The target was a Fic family protein from Bacteroidales, or possibly a single domain of it. Its binding site lay along one helix and the neighbouring strands and loops, and the binder was an 84-residue helical minibinder. All structures and binding effects described here were predicted by computation, and none was measured in an experiment.

Target sequence: MKLILAIGVVEMSVKEMLTALELKERKSFISLYLNPAINEGYVSMLYSDSPRHPHQKYLLTIKGLAVYNEFKEMEK

Starting binder sequence: PAPEVLDQINYIVDSVKGMFGLSDDDAQIVKNKLIDLAEGKKTPKDTFEETAEFLQSKDPKNKRGARAFFRIFAKLQKVIRENQ

This is the structural model for those sequences.
């Protein structure tokens, strides 16, 4: 999944993820990529108790990091 | 395991003990898992997932903990490869 590789070991805002993936449409990105990744357990919000946090960031979960590690080892 | 590998394992155990507020018994559980990796008894993927899930169960509010552990774990993988 391209989103996992884009986030990797950093924390990203929606804007940062859009930039990394070269996407422009915020709403479609959230519905097609971000929300599914969160629902499947690969990505989580940094401030999960405050979904509208003004500085909300997203990062890989354990499951997301495990997939990321497999992709990084395959690049070698 | 090689002394360099054991040094890295001990560093990781001490680091995660502080990061996740582990008891001495829980820290030993983490150490045993990393020794199994170094002895080739488990894959890096299984070791990371099992250890990270264990650590997260001990401090569920630590949203950044899995990533912090991942970075240190990746260094251990490198040290293991360098000492094979």

The target's helix presented I62, L65, A66, Y68 and N69, forming a largely nonpolar surface with V9 from a loop. Polar target residues, including E11, S48 and E70, bordered it. The binder approached with its third helix, carrying F48, A52 and Q56, and its fourth, carrying K63, R64, R67, F70 and R71. Each variant was built on, and compared with, the current lead, meaning the best design up to that point. All mutations were in the binder.

The R67→Q variant was predicted to be a better binder than the starting design. On the fourth helix, arginine had rested against target V9 and formed a salt bridge with target E11. Glutamine gave up that bridge but kept V9, reached target L59 and hydrogen-bonded to the backbone of target V10. Since binder R64 also paired with E11, a second positive charge may have been unnecessary. This variant became the current lead.

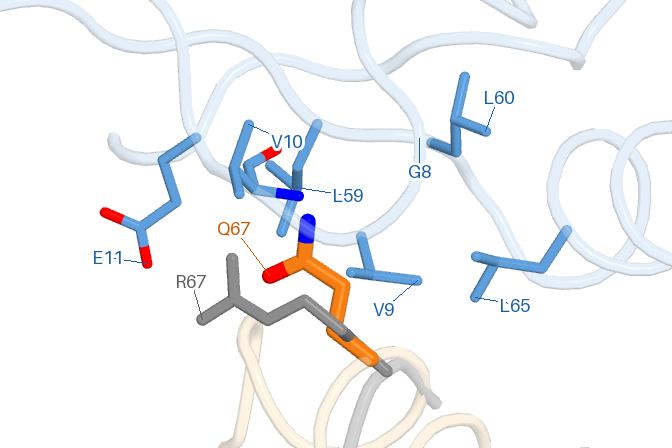
R67→Q near target V9, V10, E11 and L59, with the old side chain in gray, the new one in orange and target residues in blue. The close-ups each come from a single predicted structure, whose polar contacts are dashed; a bond that most other predictions lack is treated as absent in the text.

With R71→K, predicted binding stayed put. Lysine still lay against target V9 but lost arginine's hydrogen bond to that residue's backbone, which suggested that the bond contributed little. The current lead kept its arginine.

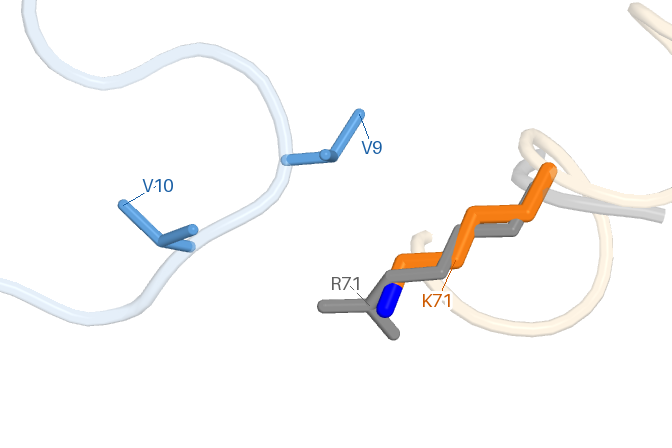
R71→K beside target V9 and V10.

Set against the current lead, F48→M was computed to bind more weakly. From the third helix, phenylalanine had covered target I62, L65 and A66, whereas methionine reached only the last two. Binder K63 also lost its hydrogen bond to target S48. A broad ring probably covered this helical surface better than a narrow, flexible chain, and F48 was retained.

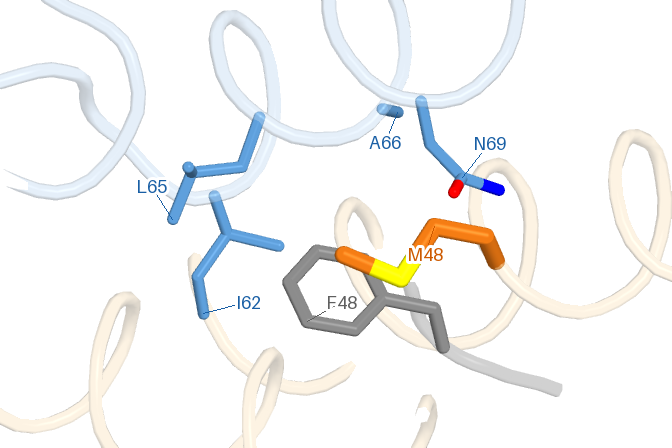
F48→M facing target I62, L65 and A66.

When introduced into the binder, A66→I improved modelled binding. Both side chains at this fourth-helix position only grazed target I62 and L65, so direct contacts did not explain the gain. Nearby, however, binder K63 acquired a hydrogen bond to the backbone of target M45 and a contact with target L59. The extra bulk may have subtly adjusted how the helix sat. The mutation was carried forward.

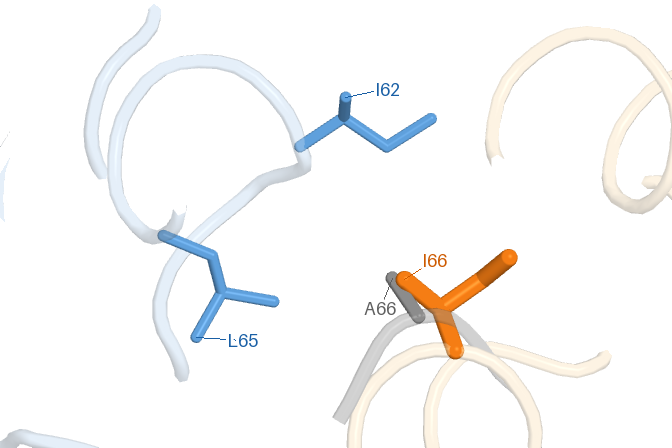
Binder A66→I near target I62 and L65.

In silico, the affinity of F48→I/K63→M/R71→H fell far below that of the current lead. The variant could not be placed reliably on the target, so its contacts were unknown. The mutations removed the ring covering target I62, L65 and A66, the lysine bonded to target M45 and S48, and the arginine bonded to target V9. No single change could be blamed, and all three were dropped.

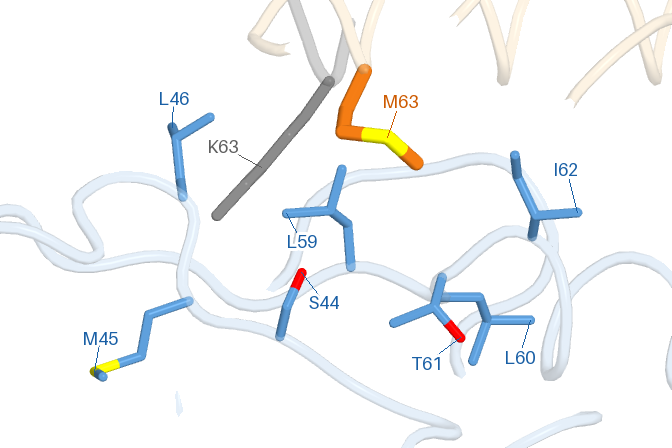
K63→M with target S44, M45, L46 and L59.

Predicted binding under Q67→V was improved. In the current lead, glutamine had touched target L59 and bonded to the backbone of target V10. Valine exchanged both for a contact with target V9. A compact hydrophobic group apparently suited this spot better than either longer polar residue, perhaps because it was easier to strip of water. V67 joined I66 in the current lead.

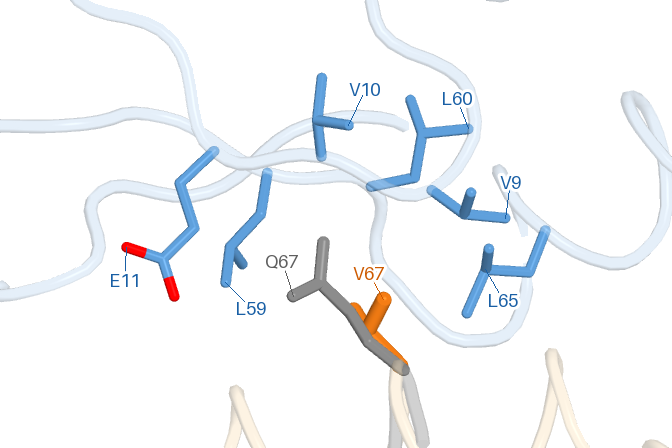
Q67→V among target V9, V10 and L59.

The F70→M variant was modelled as about as good a binder as the current lead. Phenylalanine had projected from the fourth helix into a patch formed by target V9, L65, Y68 and N69. Methionine kept all but Y68, while binder Q77 gained a contact with target E73. A long nonpolar chain seemed an adequate substitute here, but with no clear gain, F70 stayed.

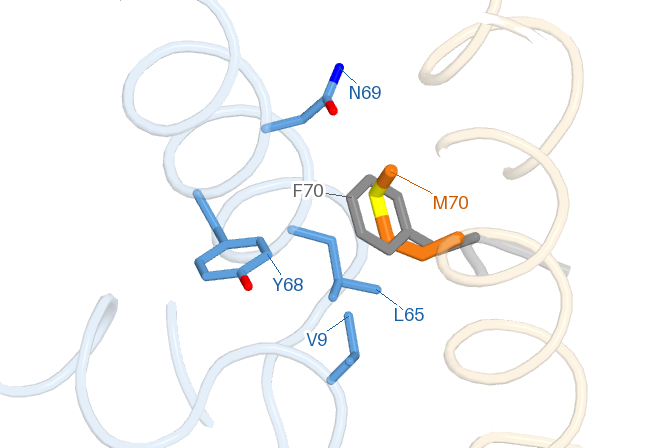
F70→M against target V9, L65, Y68 and N69.

Making P3→A/Q56→E/R71→K left expected binding about where it was. Position 3, on the first helix, had no lasting target contact with either residue, and position 56 still touched target I62. K71 again lacked the bond to the backbone of target V9. Binder K63 traded its two hydrogen bonds for packing against target M45 and L46. The effects may have been small or may have cancelled, and the set was not adopted.

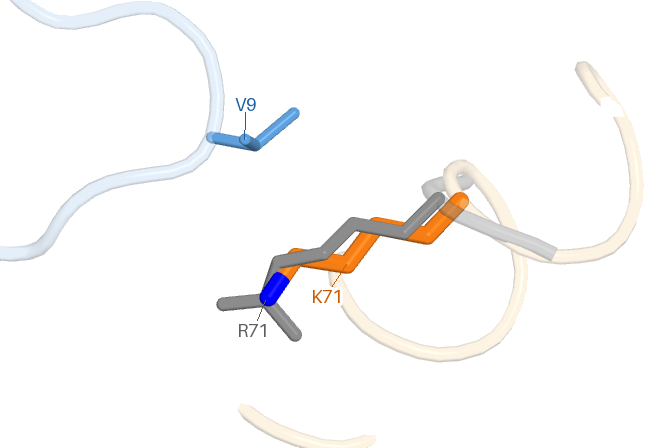
R71→K next to target V9.

Compared with the current lead, I66→W was predicted to bind far more weakly. Where isoleucine had only brushed target I62 and L65, tryptophan pressed against target L59, T61 and I62 and hydrogen-bonded to the backbone of target L60. Binder K63 also gained a bond to target S44. These added contacts did not explain the loss, although the large indole may have crowded the interface. I66 was kept.

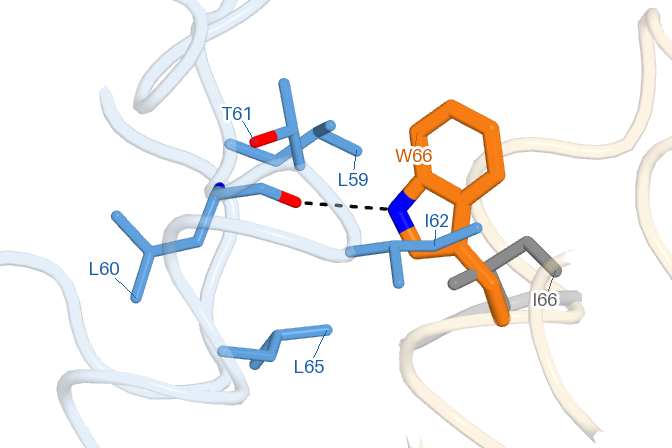
I66→W beside target L59, L60, T61 and I62.

Introduced together, K63→H/R64→F/R81→D severely impaired computed binding. H63 still touched target L59 but made neither of lysine's hydrogen bonds. F64 lost arginine's salt bridge to target E11 and its contact with target L46. Near the end of the fourth helix, R81 had paired with target E73 while lying against the like-charged target K76, and aspartate engaged neither. Binder R71 also let go of target V9. Losing polar anchors at both ends of the helix plausibly caused the decline, though their shares could not be separated. The variant was discarded.

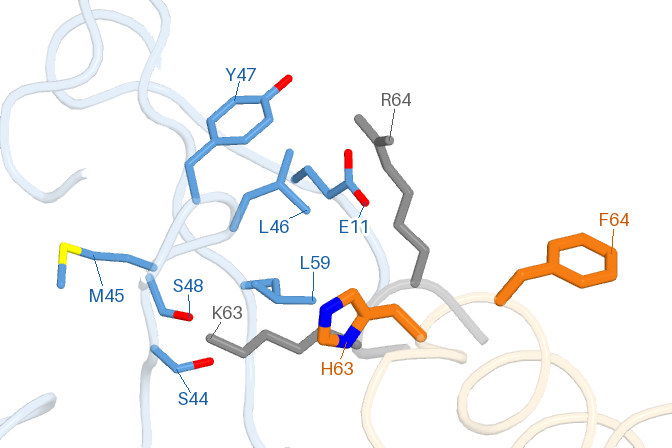
K63→H and R64→F near target E11, M45, L46, S48 and L59.

The modelled affinity of A52→L/Q77→R/R81→I declined sharply relative to the current lead. L52 touched target I62, as alanine had, but binder F48 lost that same partner and binder E49 lost target A66. R77 replaced a hydrogen bond to target N69 with a salt bridge to target E73, which I81 no longer engaged. Leucine may have wedged the third helix away, or the relocated bridge may have been a poor substitute. None of these mutations was kept.

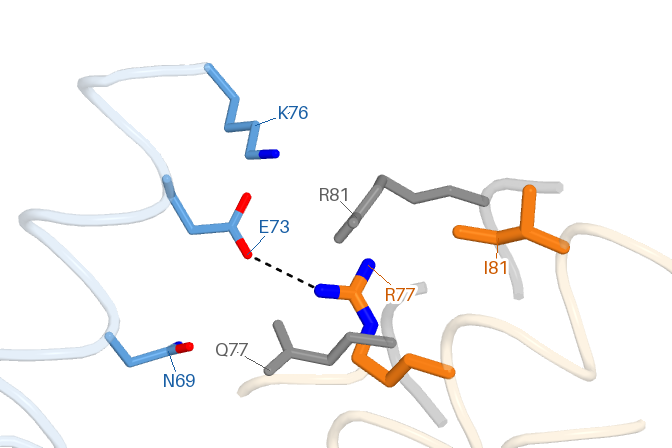
Q77→R and R81→I with target N69, E73 and K76.

Under Q56→E/F70→M/R81→K, predicted binding was impaired. E56 stayed on target I62, M70 again missed target Y68, and K81 only skimmed target E73 and K76, without arginine's salt bridge. A bridge between binder K61 and target D49 disappeared too. Because the first two mutations had been tolerated in earlier variants, suspicion fell on R81→K, although a combined effect remained possible. The current lead was unchanged.

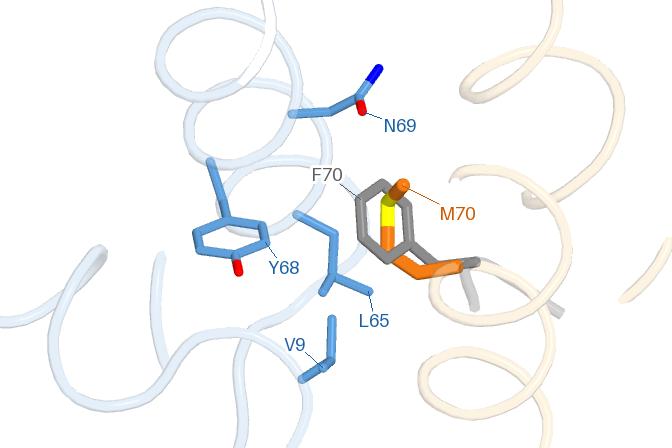
F70→M surrounded by target V9, L65, Y68 and N69.

The F70→V variant was predicted to be a far worse binder than the current lead. Valine held on to target L65 but lost target V9, Y68 and N69. Further away, binder K61 and K63 lost their links to target D49 and S48, respectively. Since methionine alone had been tolerated, the position seemed to need reach as well as hydrophobicity. Valine was rejected.

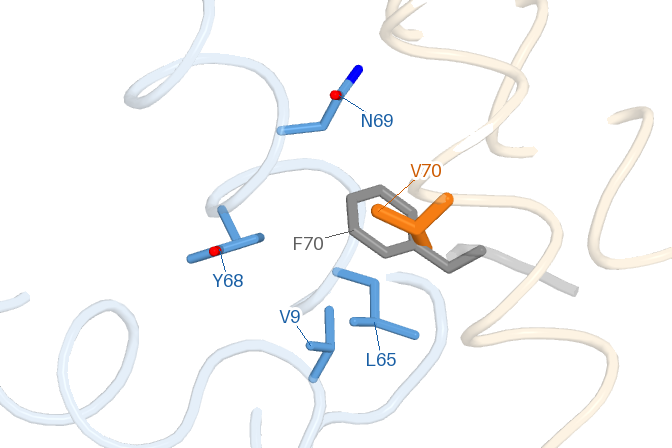
F70→V facing target V9, L65, Y68 and N69.

With F70→W, computed binding went down. Tryptophan kept all of phenylalanine's partners and added a hydrogen bond to target N69. However, binder Q77 lost its own bond to that residue, and binder F48 came away from target I62 and A66. The larger ring appeared to fit at its neighbours' expense, so phenylalanine remained.

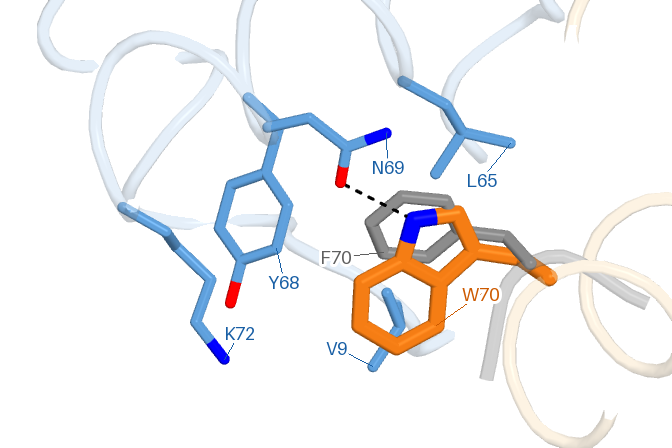
F70→W among target V9, L65, Y68, N69 and K72.

F48→Y and the current lead were roughly equivalent in predicted affinity. Tyrosine still covered target I62 and A66, and it gained a hydrogen bond to the I62 backbone while losing target L65. A few contacts elsewhere also lapsed, including the bond from binder Q77 to target N69. The result fitted a preference for an aromatic ring here, but gave no reason to replace F48.

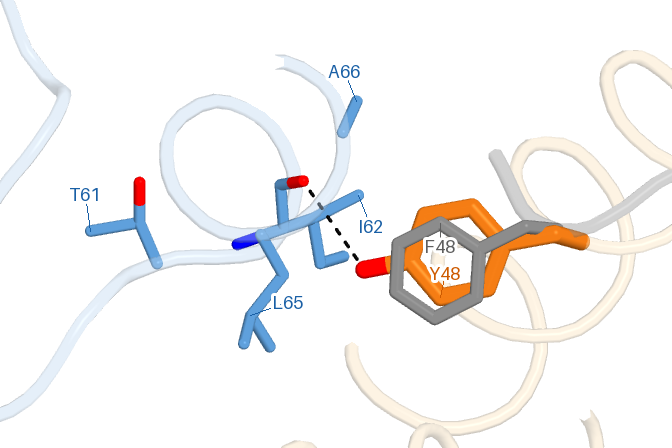
F48→Y near target T61, I62, L65 and A66.

When introduced into the binder, K42→A/R71→K/A74→M improved predicted binding. Loop position 42 had no persistent target contact before or after, and K71 stayed against target V9 without the backbone bond. On the fourth helix, M74 just reached target N69, where alanine had had no regular partner. R71→K alone had been neutral in an earlier lead, which pointed tentatively to the other two mutations, but the contacts offered little explanation. All three were carried forward.

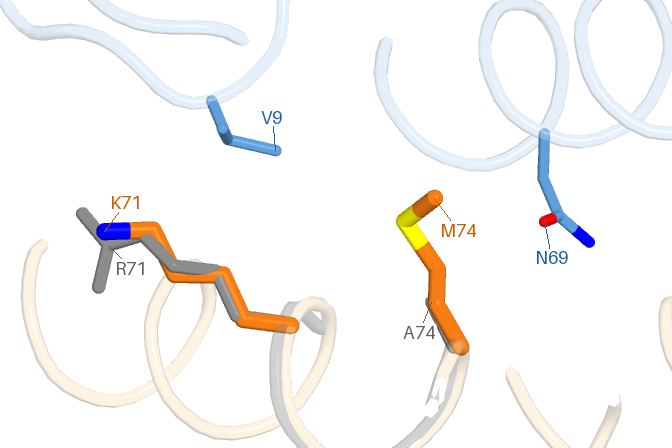
R71→K and A74→M beside target V9 and N69.

In silico, the affinity of F70→K declined relative to the current lead. Lysine lay along target V9 and L65 and hydrogen-bonded to the L65 backbone, but it missed the ring's other partners, target Y68 and N69. Binder R81 also lost its salt bridge to target E73. Lysine was similar in length to the tolerated methionine, so placing a charge in this mostly nonpolar patch was the likely cost. The mutation was not kept.

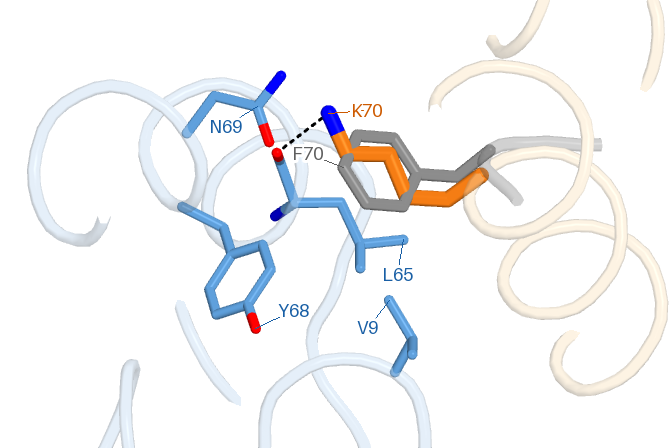
F70→K against target V9, L65, Y68 and N69.

The best design overall therefore carried K42→A/A66→I/R67→V/R71→K/A74→M. It was predicted to bind far better than the starting design, and its interface was modelled with confidence.

Final binder sequence: PAPEVLDQINYIVDSVKGMFGLSDDDAQIVKNKLIDLAEGKATPKDTFEETAEFLQSKDPKNKRGIVAFFKIFMKLQKVIRENQ

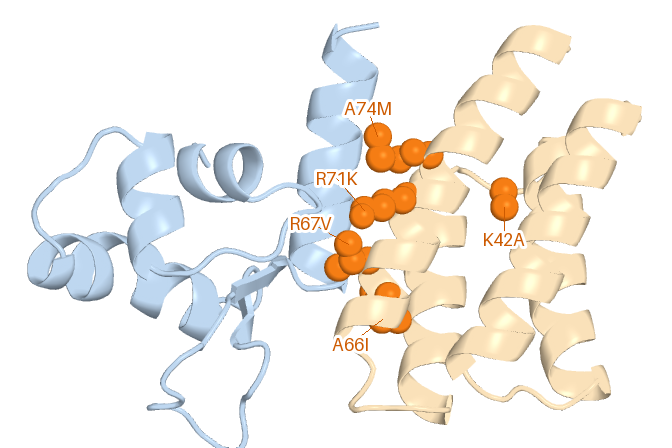
The final complex, with the target in pale blue, the binder in pale orange and the side chains that differ from the start as orange spheres.

Taken together, the predictions favored a closely fitted hydrophobic centre. Binder position 48 did best with an aromatic ring, phenylalanine or tyrosine, over target I62 and A66. Position 70 suited phenylalanine or methionine against target V9, L65 and N69. Valine was preferred to glutamine or arginine at 67, and isoleucine to alanine or tryptophan at 66, while 71 accepted either lysine or arginine. Binder A42 and M74 were supported only as part of a combination.

Around that centre, the favored designs kept polar anchors: binder K63 to target M45 and S48, binder R64 to target E11, binder Q77 to target N69 and binder R81 to target E73. The case for these, as for a small residue at binder position 52, rested on variants with several mutations and was less certain. The predictions argued against removing several anchors together, giving up the ring at 48, putting a short or charged side chain at 70, or using tryptophan at 66 or 70, even where it made new contacts.